Target, a response regulator transcription factor from Pseudomonadota (possibly a single domain of it): MQGDTGPAETGAHEEAPSLLSPREKEVLALITKGFTTVEVARMLDLSHFTVRTFVRRIYSKLEVTSKAEAIYEARTLGLLNS

Starting antibody Fv, with heavy chain (HC) and light chain (LC): VH: EVQLQQSGPVLVKPGASVKISCKASGYSFYLDAVHWVRQSNGKSLEWIGRIVPVFDLISYKHNFKDKASLTVDKSSSTAYMELHSLTSEDSAVYYCARGYQAYWGQGTTLTVSS VL: QAVVTQESALTTSPGETVTLTCRSSTGADFDGISINWVQEKPDHLFTGLIAGISNRYPGVPARFSGSLIGDKAALTITGAQTEDEAIYFCALDFDTILVFGGGTKLTVL

The predicted pose of the binder on its target:
């Protein structure tokens, strides 16, 4: 992802465009809670390959290369609720 | 052995709500999604939604989001689906299914009749 | 809205190889789509067969295999048996939403 945080952090609610798809948000949430990609695959009924593909897409969209960096950027952008 | 035991058949009047149970045994209930599906007379299968017990992580088919409410009781390894504002169009056989390895419950027949 | 399409009916004979297909109206890219195959036998007996593209569940006979053929998911039965006469559903997961196909009635004569 290039540039700044997503739009509108003021609580306007209706026009923040989603950086991540619903599935990407689910995968990110589970990864940040400490589940392995194998566990995530089992929970979401996906292949392990598919989950790894989602992780790559998430990291690309967040412009990060590590899990720790991904958690930090996701919290900064308001993509996590924990 | 993996088993999903559903509650028995239900006959109710239009406008009622019902709660169908799905008791799981033979596996760790914590991680595996529970899917809910219905089969109406003469129709294919309709997916209603799923719940992953560890976080109450829920997805609904759009047309069921106001019809169904999915919950779990982790202590009893039981998933529940509550169906609201029932009409005769909701008469069907309802199934729970474990997402992983796709074990299915025996089905719960719901009849909505005036 | 995604529509999942299957053959309505197929006929085969014991010992023959038959392939059932499953196609999405919205795309051929199965990367990120979970593919599930489920068998319905008489008395509403549902059994999961395949998850992902080709992952056969434990206890499912080896004659059942899953694959991709072009823009379709495929379930192949190599050496069909009379007990394989059933209705076969595919279900595709589109970004947290599961959609069933209409099912294929397989007759084994």

Numbering runs sequentially along each chain. Antibody residues carry HC or LC, and residues without a chain label belong to the target. Every structure here, and every gain, loss or tie, is a computational estimate with no measurement behind it.

The site is largely helical. One stretch presents P22, R23, E26, L30 and K33, with S21 and F35 in loops on either side. Another runs from R42 and M43 through a loop at D45, L46 and S47 into a helix bearing F49, T50, F54 and R57. The starting design, our initial lead, gathers hydrophobic HC side chains around M43 and makes salt bridges to R23, E26, R42 and R57.

The first mutant combines HC A33->I with LC S34->Y, and the modelled interface deteriorates. HC A33, in CDR-H1, only grazes M43 and D45, while LC S34, in CDR-L1, hydrogen bonds to the D45 backbone. The mutant cannot be placed reliably on the target, so its contacts are unknown. Both side chains grow beside the same loop, which makes crowding plausible, though either could be responsible.

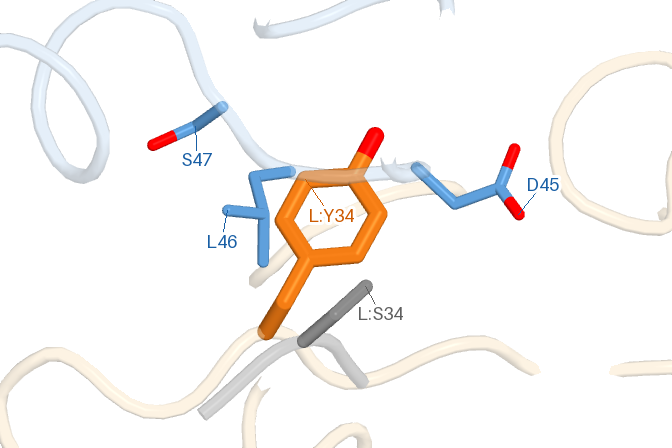
LC S34->Y overlaid on the lead's pose near D45, L46 and S47, with the old side chain gray, the new one orange and target residues blue. These views use one predicted model apiece and draw its polar contacts as dashes; some don't hold up in repeat predictions, and the text doesn't count them.

With HC L31->D and HC R98->F, the design is inferior by the score. In the lead, HC L31 rests against M43, and HC R98 in CDR-H3 lies close to the similarly charged R42. Removing that repulsion sounds helpful, but the mutant also puts a carboxylate beside a hydrophobic methionine. No dependable pose emerges to separate these effects.

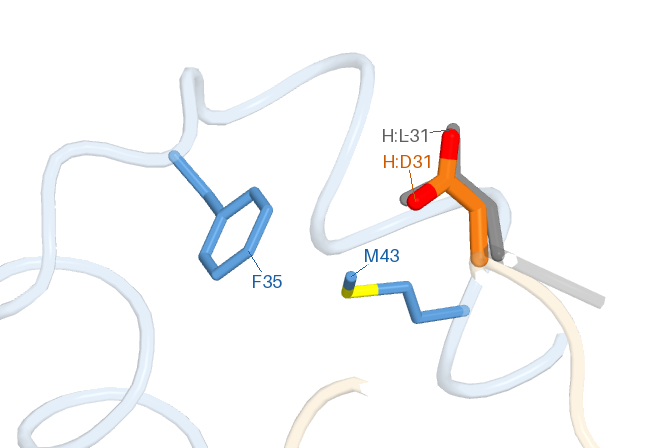
HC L31->D overlaid on the lead's pose, with F35 and M43.

HC Y30->R leaves the score essentially unchanged. The tyrosine, in CDR-H1, merely brushes F35, and the arginine finds no lasting partner. Elsewhere, LC D31 gains a backbone hydrogen bond to R57 and HC V54 loses its packing on M43. The position seems peripheral, and the starting design remains the current lead.

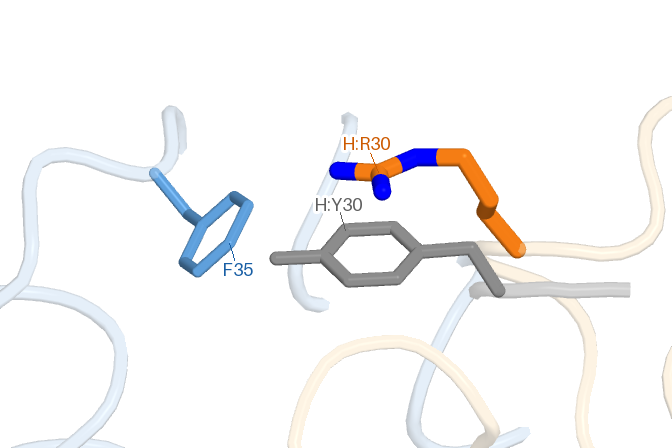
HC Y30->R beside F35.

When HC Y100->N is made alone, the modelled interface deteriorates. This CDR-H3 tyrosine lies against R42 and hydrogen bonds to D45 through its backbone; with asparagine, the binding mode becomes uncertain. The effect belongs to this one mutation, and a reasonable inference is that a short, polar amide replaces the packing poorly in this design.

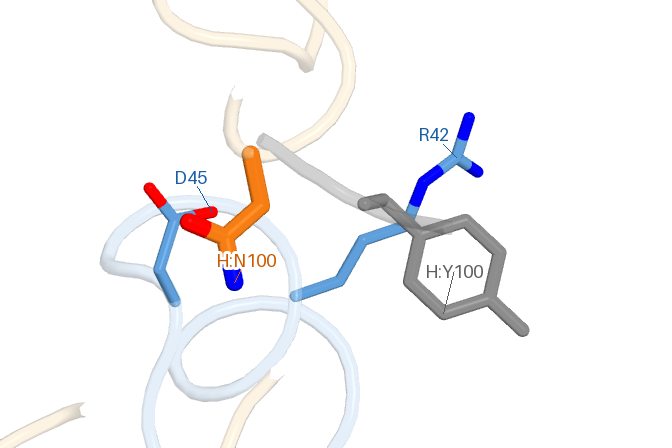
HC Y100->N with R42 and D45.

Pairing HC A33->I with LC T96->L gives a mutant that is inferior by the score. LC T96, in CDR-L3, sits against P22, R23 and E26, a partly charged surface that may suit threonine better than leucine. There is no trustworthy pose to check. HC A33->I has now appeared in two losing mutants, which suggests little room near M43 and D45, although it is never tested alone.

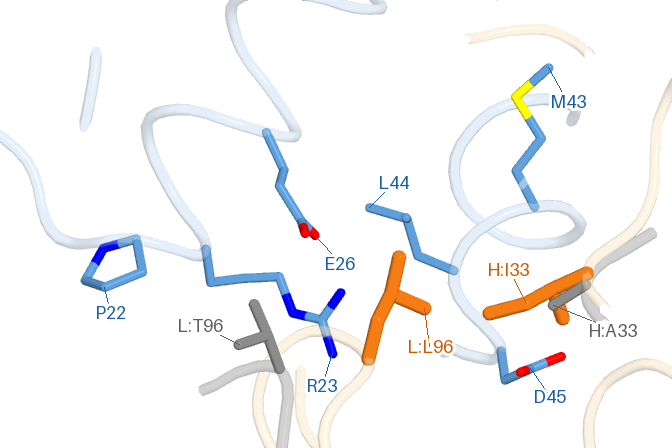
LC T96->L and HC A33->I overlaid on the lead's pose, with P22, R23, E26, M43, L44 and D45.

The next mutant carries HC D32->W, HC V52->L and LC D95->V, and the modelled interface deteriorates. In the lead, HC D32 forms a salt bridge with R42, HC V52 packs against M43, and LC D95 lies on P22 while hydrogen bonding to the R23 backbone. Tryptophan cannot make that salt bridge, and a valine side chain cannot accept a hydrogen bond. Without a credible pose, the blame stays shared.

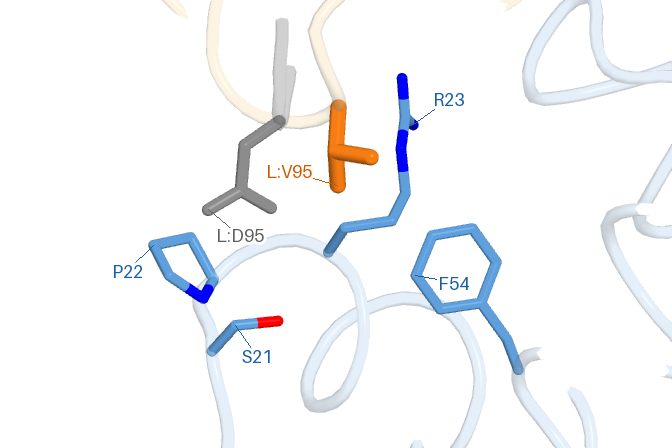
LC D95->V overlaid on the lead's pose, with S21, P22, R23 and F54.

With HC L31->G and LC S34->E, the modelled interface improves greatly. Where LC S34 bonded to the D45 backbone, the longer glutamate packs along L46 and S47 and hydrogen bonds to the S47 backbone and the S47 and T50 side chains. Carboxylates suit the start of a helix, where backbone amides and hydroxyls often need partners.

HC G31 gives up most of the leucine's contact with M43, yet nearby HC A33 gains a backbone-to-backbone hydrogen bond with that residue. HC Y100 adds packing on D45 and a bond to the A41 backbone, and HC R98 no longer sits close to R42. Glycine may let the loop settle closer, but the credit belongs to the pair. This mutant becomes the current lead.

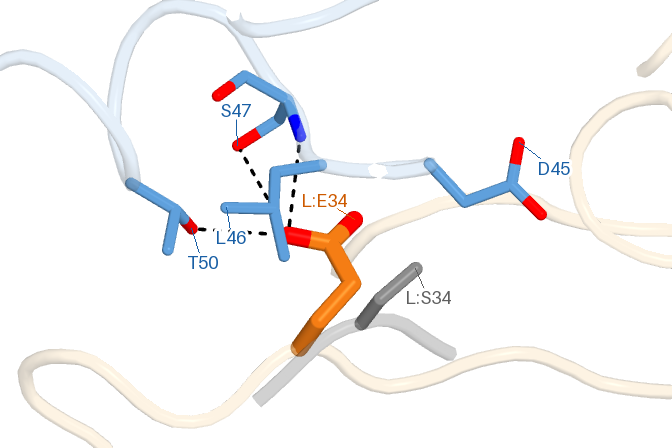
LC S34->E with D45, L46, S47 and T50.

Adding HC D32->Y, HC A33->G and HC F55->L yields a design that is superior by the score. In the current lead, HC D32 lies near the like-charged D45; tyrosine removes that charge and packs against R42. HC G33 preserves the backbone bond to M43. In CDR-H2, HC L55 keeps the phenylalanine's contacts with L30 and K33 while exchanging F35 for A29.

HC H35 also gains packing on D45, whereas HC Y100 loses that packing and its bonds to the A41 and L46 backbones. Relief of repulsion is a plausible contributor, though no mutation is isolated. All three are carried forward.

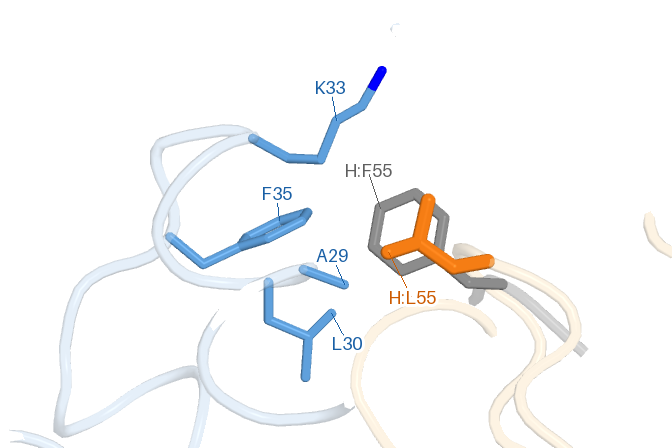
HC F55->L with A29, L30, K33 and F35.

The combination of HC R50->H, LC E34->S and LC D95->R is far inferior by the score. HC R50 supplies a salt bridge to E26, despite lying near R23. LC E34 bonds to S47 and T50, and LC D95 to S21 and the R23 backbone. The mutant alters all these polar anchors and puts a positive charge where it could repel R23. The model can no longer settle on a pose, so their separate costs are unknown.

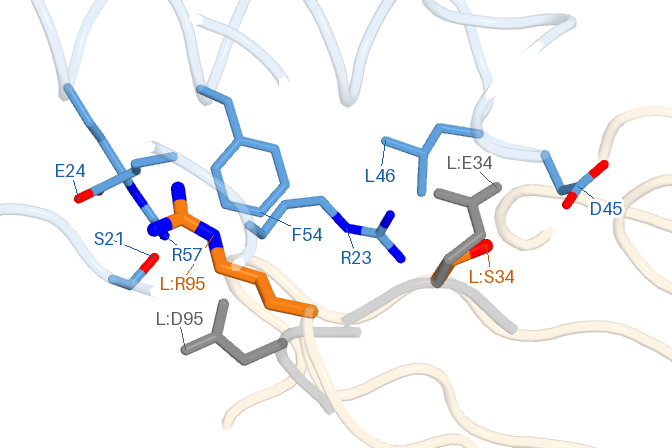
LC E34->S and LC D95->R overlaid on the lead's pose, with S21, R23, E24, D45, L46, F54 and R57.

HC G99->I, HC Y100->T and LC Y57->L together make no appreciable difference to the score. HC G99 hardly reaches D45, whereas the isoleucine bonds to it through its backbone. HC T100 keeps the tyrosine's backbone bond, adds a bond to the D45 backbone, and packs on D45 and L46. LC position 57, in CDR-L2, stays clear of the target either way.

The extra contacts do not explain the tie, and the current lead is retained. Tyrosine is evidently replaceable at HC position 100 in this setting, perhaps because threonine packs in its own way and HC Y32 now covers R42.

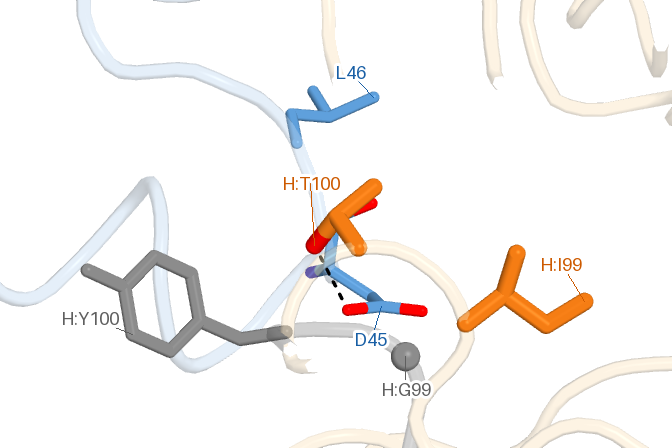
HC Y100->T and HC G99->I with D45 and L46, the earlier binder overlaid on the new pose.

On its own, LC G32->I improves the modelled interface. The CDR-L1 glycine makes only glancing contact with F54 and R57, while isoleucine packs against both. Neighboring LC D31 loses its salt bridge with R57, so covering an aromatic ring and the arginine's aliphatic stem appears to be worth more than that ion pair. This mutant is now the current lead.

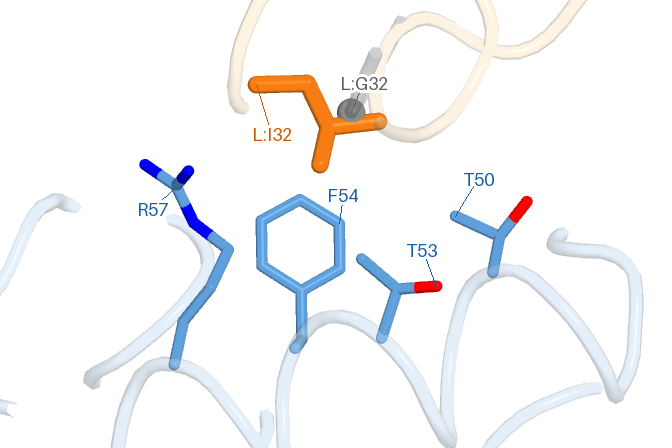
LC G32->I with T50, T53, F54 and R57.

After HC H35->S, the modelled interface deteriorates. The histidine both packs on D45 and hydrogen bonds to it; serine makes no sustained target contact. A new bond from HC S59 to E26 does not compensate. Being polar is apparently insufficient here, since the side chain must also reach the aspartate.

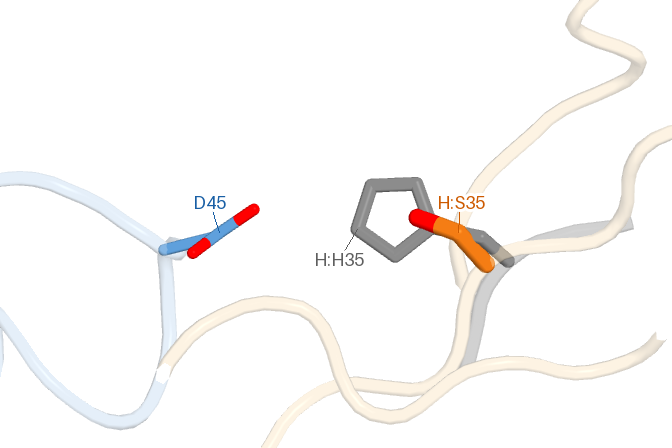
HC H35->S beside D45.

A mutant with HC Y30->S, HC G33->D and HC Y100->N is far inferior by the score. The antibody adopts a different pose. HC S30 loses the tyrosine's faint contact with M43. HC D33 bonds to S47 and packs on F49, replacing the glycine's backbone bond to M43, and HC N100 grazes H48 instead of bonding to D45. Aspartate may be too large, or repelled by D45, in the original arrangement, but HC Y100->N has already been unfavorable alone.

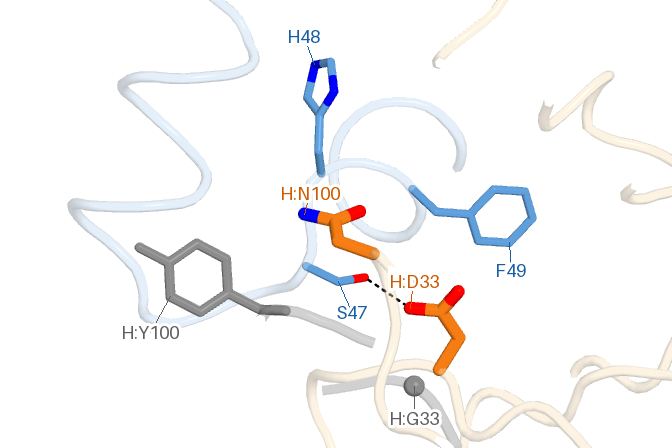
HC G33->D and HC Y100->N with S47, H48 and F49, the earlier binder overlaid on the new pose.

With HC Y32->I and LC D95->L, the modelled interface deteriorates sharply. The mutations remove the ring lying against R42 and the carboxylate serving S21 and R23, and no reliable pose remains. Valine, arginine and leucine at LC position 95 have all appeared in losing mutants. That points to a need for the aspartate's hydrogen bonds, although other mutations accompany each case.

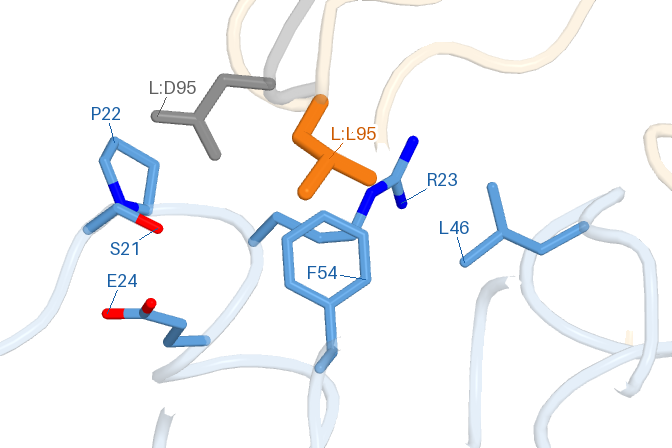
LC D95->L overlaid on the lead's pose, with S21, P22, R23, E24, L46 and F54.

HC L55->P with LC D93->V is inferior by the score. Proline keeps contact with L30 and K33 but loses A29, and HC V54 comes off M43. In CDR-L3, valine gives up the aspartate's salt bridge to R23 and scarcely meets that residue. LC D95 gains packing and a backbone bond with R23, but the lost charge pair, the reduced HC packing, or both seem to outweigh them.

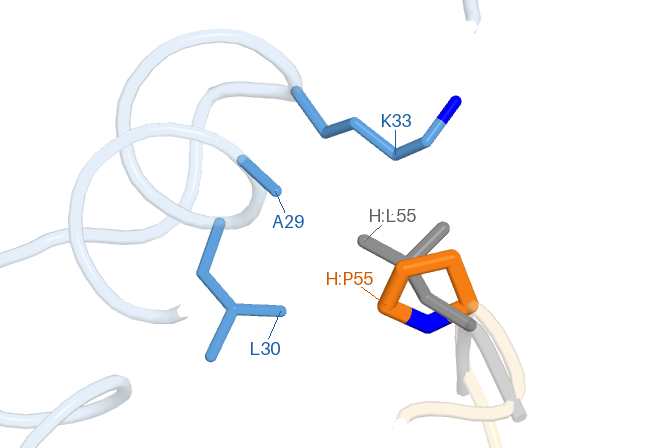
HC L55->P with A29, L30 and K33.

The best design overall carries HC L31->G, HC D32->Y, HC A33->G, HC F55->L, LC G32->I and LC S34->E. It is far superior to the start by the score, and its interface is predicted with confidence.

Final sequence: VH: EVQLQQSGPVLVKPGASVKISCKASGYSFYGYGVHWVRQSNGKSLEWIGRIVPVLDLISYKHNFKDKASLTVDKSSSTAYMELHSLTSEDSAVYYCARGYQAYWGQGTTLTVSS VL: QAVVTQESALTTSPGETVTLTCRSSTGADFDIIEINWVQEKPDHLFTGLIAGISNRYPGVPARFSGSLIGDKAALTITGAQTEDEAIYFCALDFDTILVFGGGTKLTVL

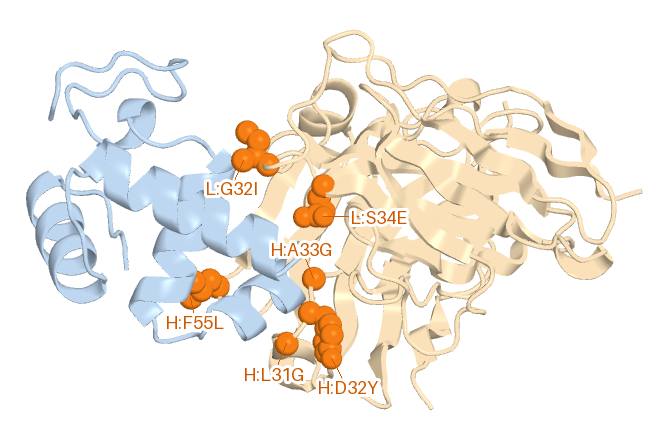
The whole final complex, with the target pale blue, the binder pale orange and side chains that differ from the start as orange spheres.

For this target, the predictions favor well-placed polar anchors flanked by packing. The anchors are LC E34 at S47 and T50, HC H35 at D45, LC D95 at S21 and the R23 backbone, LC D93 at R23, and HC R50 at E26. Backbone bonds from HC G33 to M43 and HC Y100 to D45 complete the set.

For packing, they favor a branched hydrophobic residue at LC position 32 against F54 and R57, a tyrosine at HC position 32 against R42, and aliphatic CDR-H2 residues (HC V52, V54, L55 and L57) across M43, F35 and the L30 helix. LC T96 covers P22 and R23. HC positions 31 and 33 are glycine in the best design.

The predictions argue against shortening HC H35 to serine or placing asparagine at HC position 100. Less directly, they discourage bulk or negative charge at HC position 33 and the loss of the acidic LC side chains at 34, 93 and 95. The best-supported individual lessons are to keep a side chain that reaches D45 and to cover the F54 patch.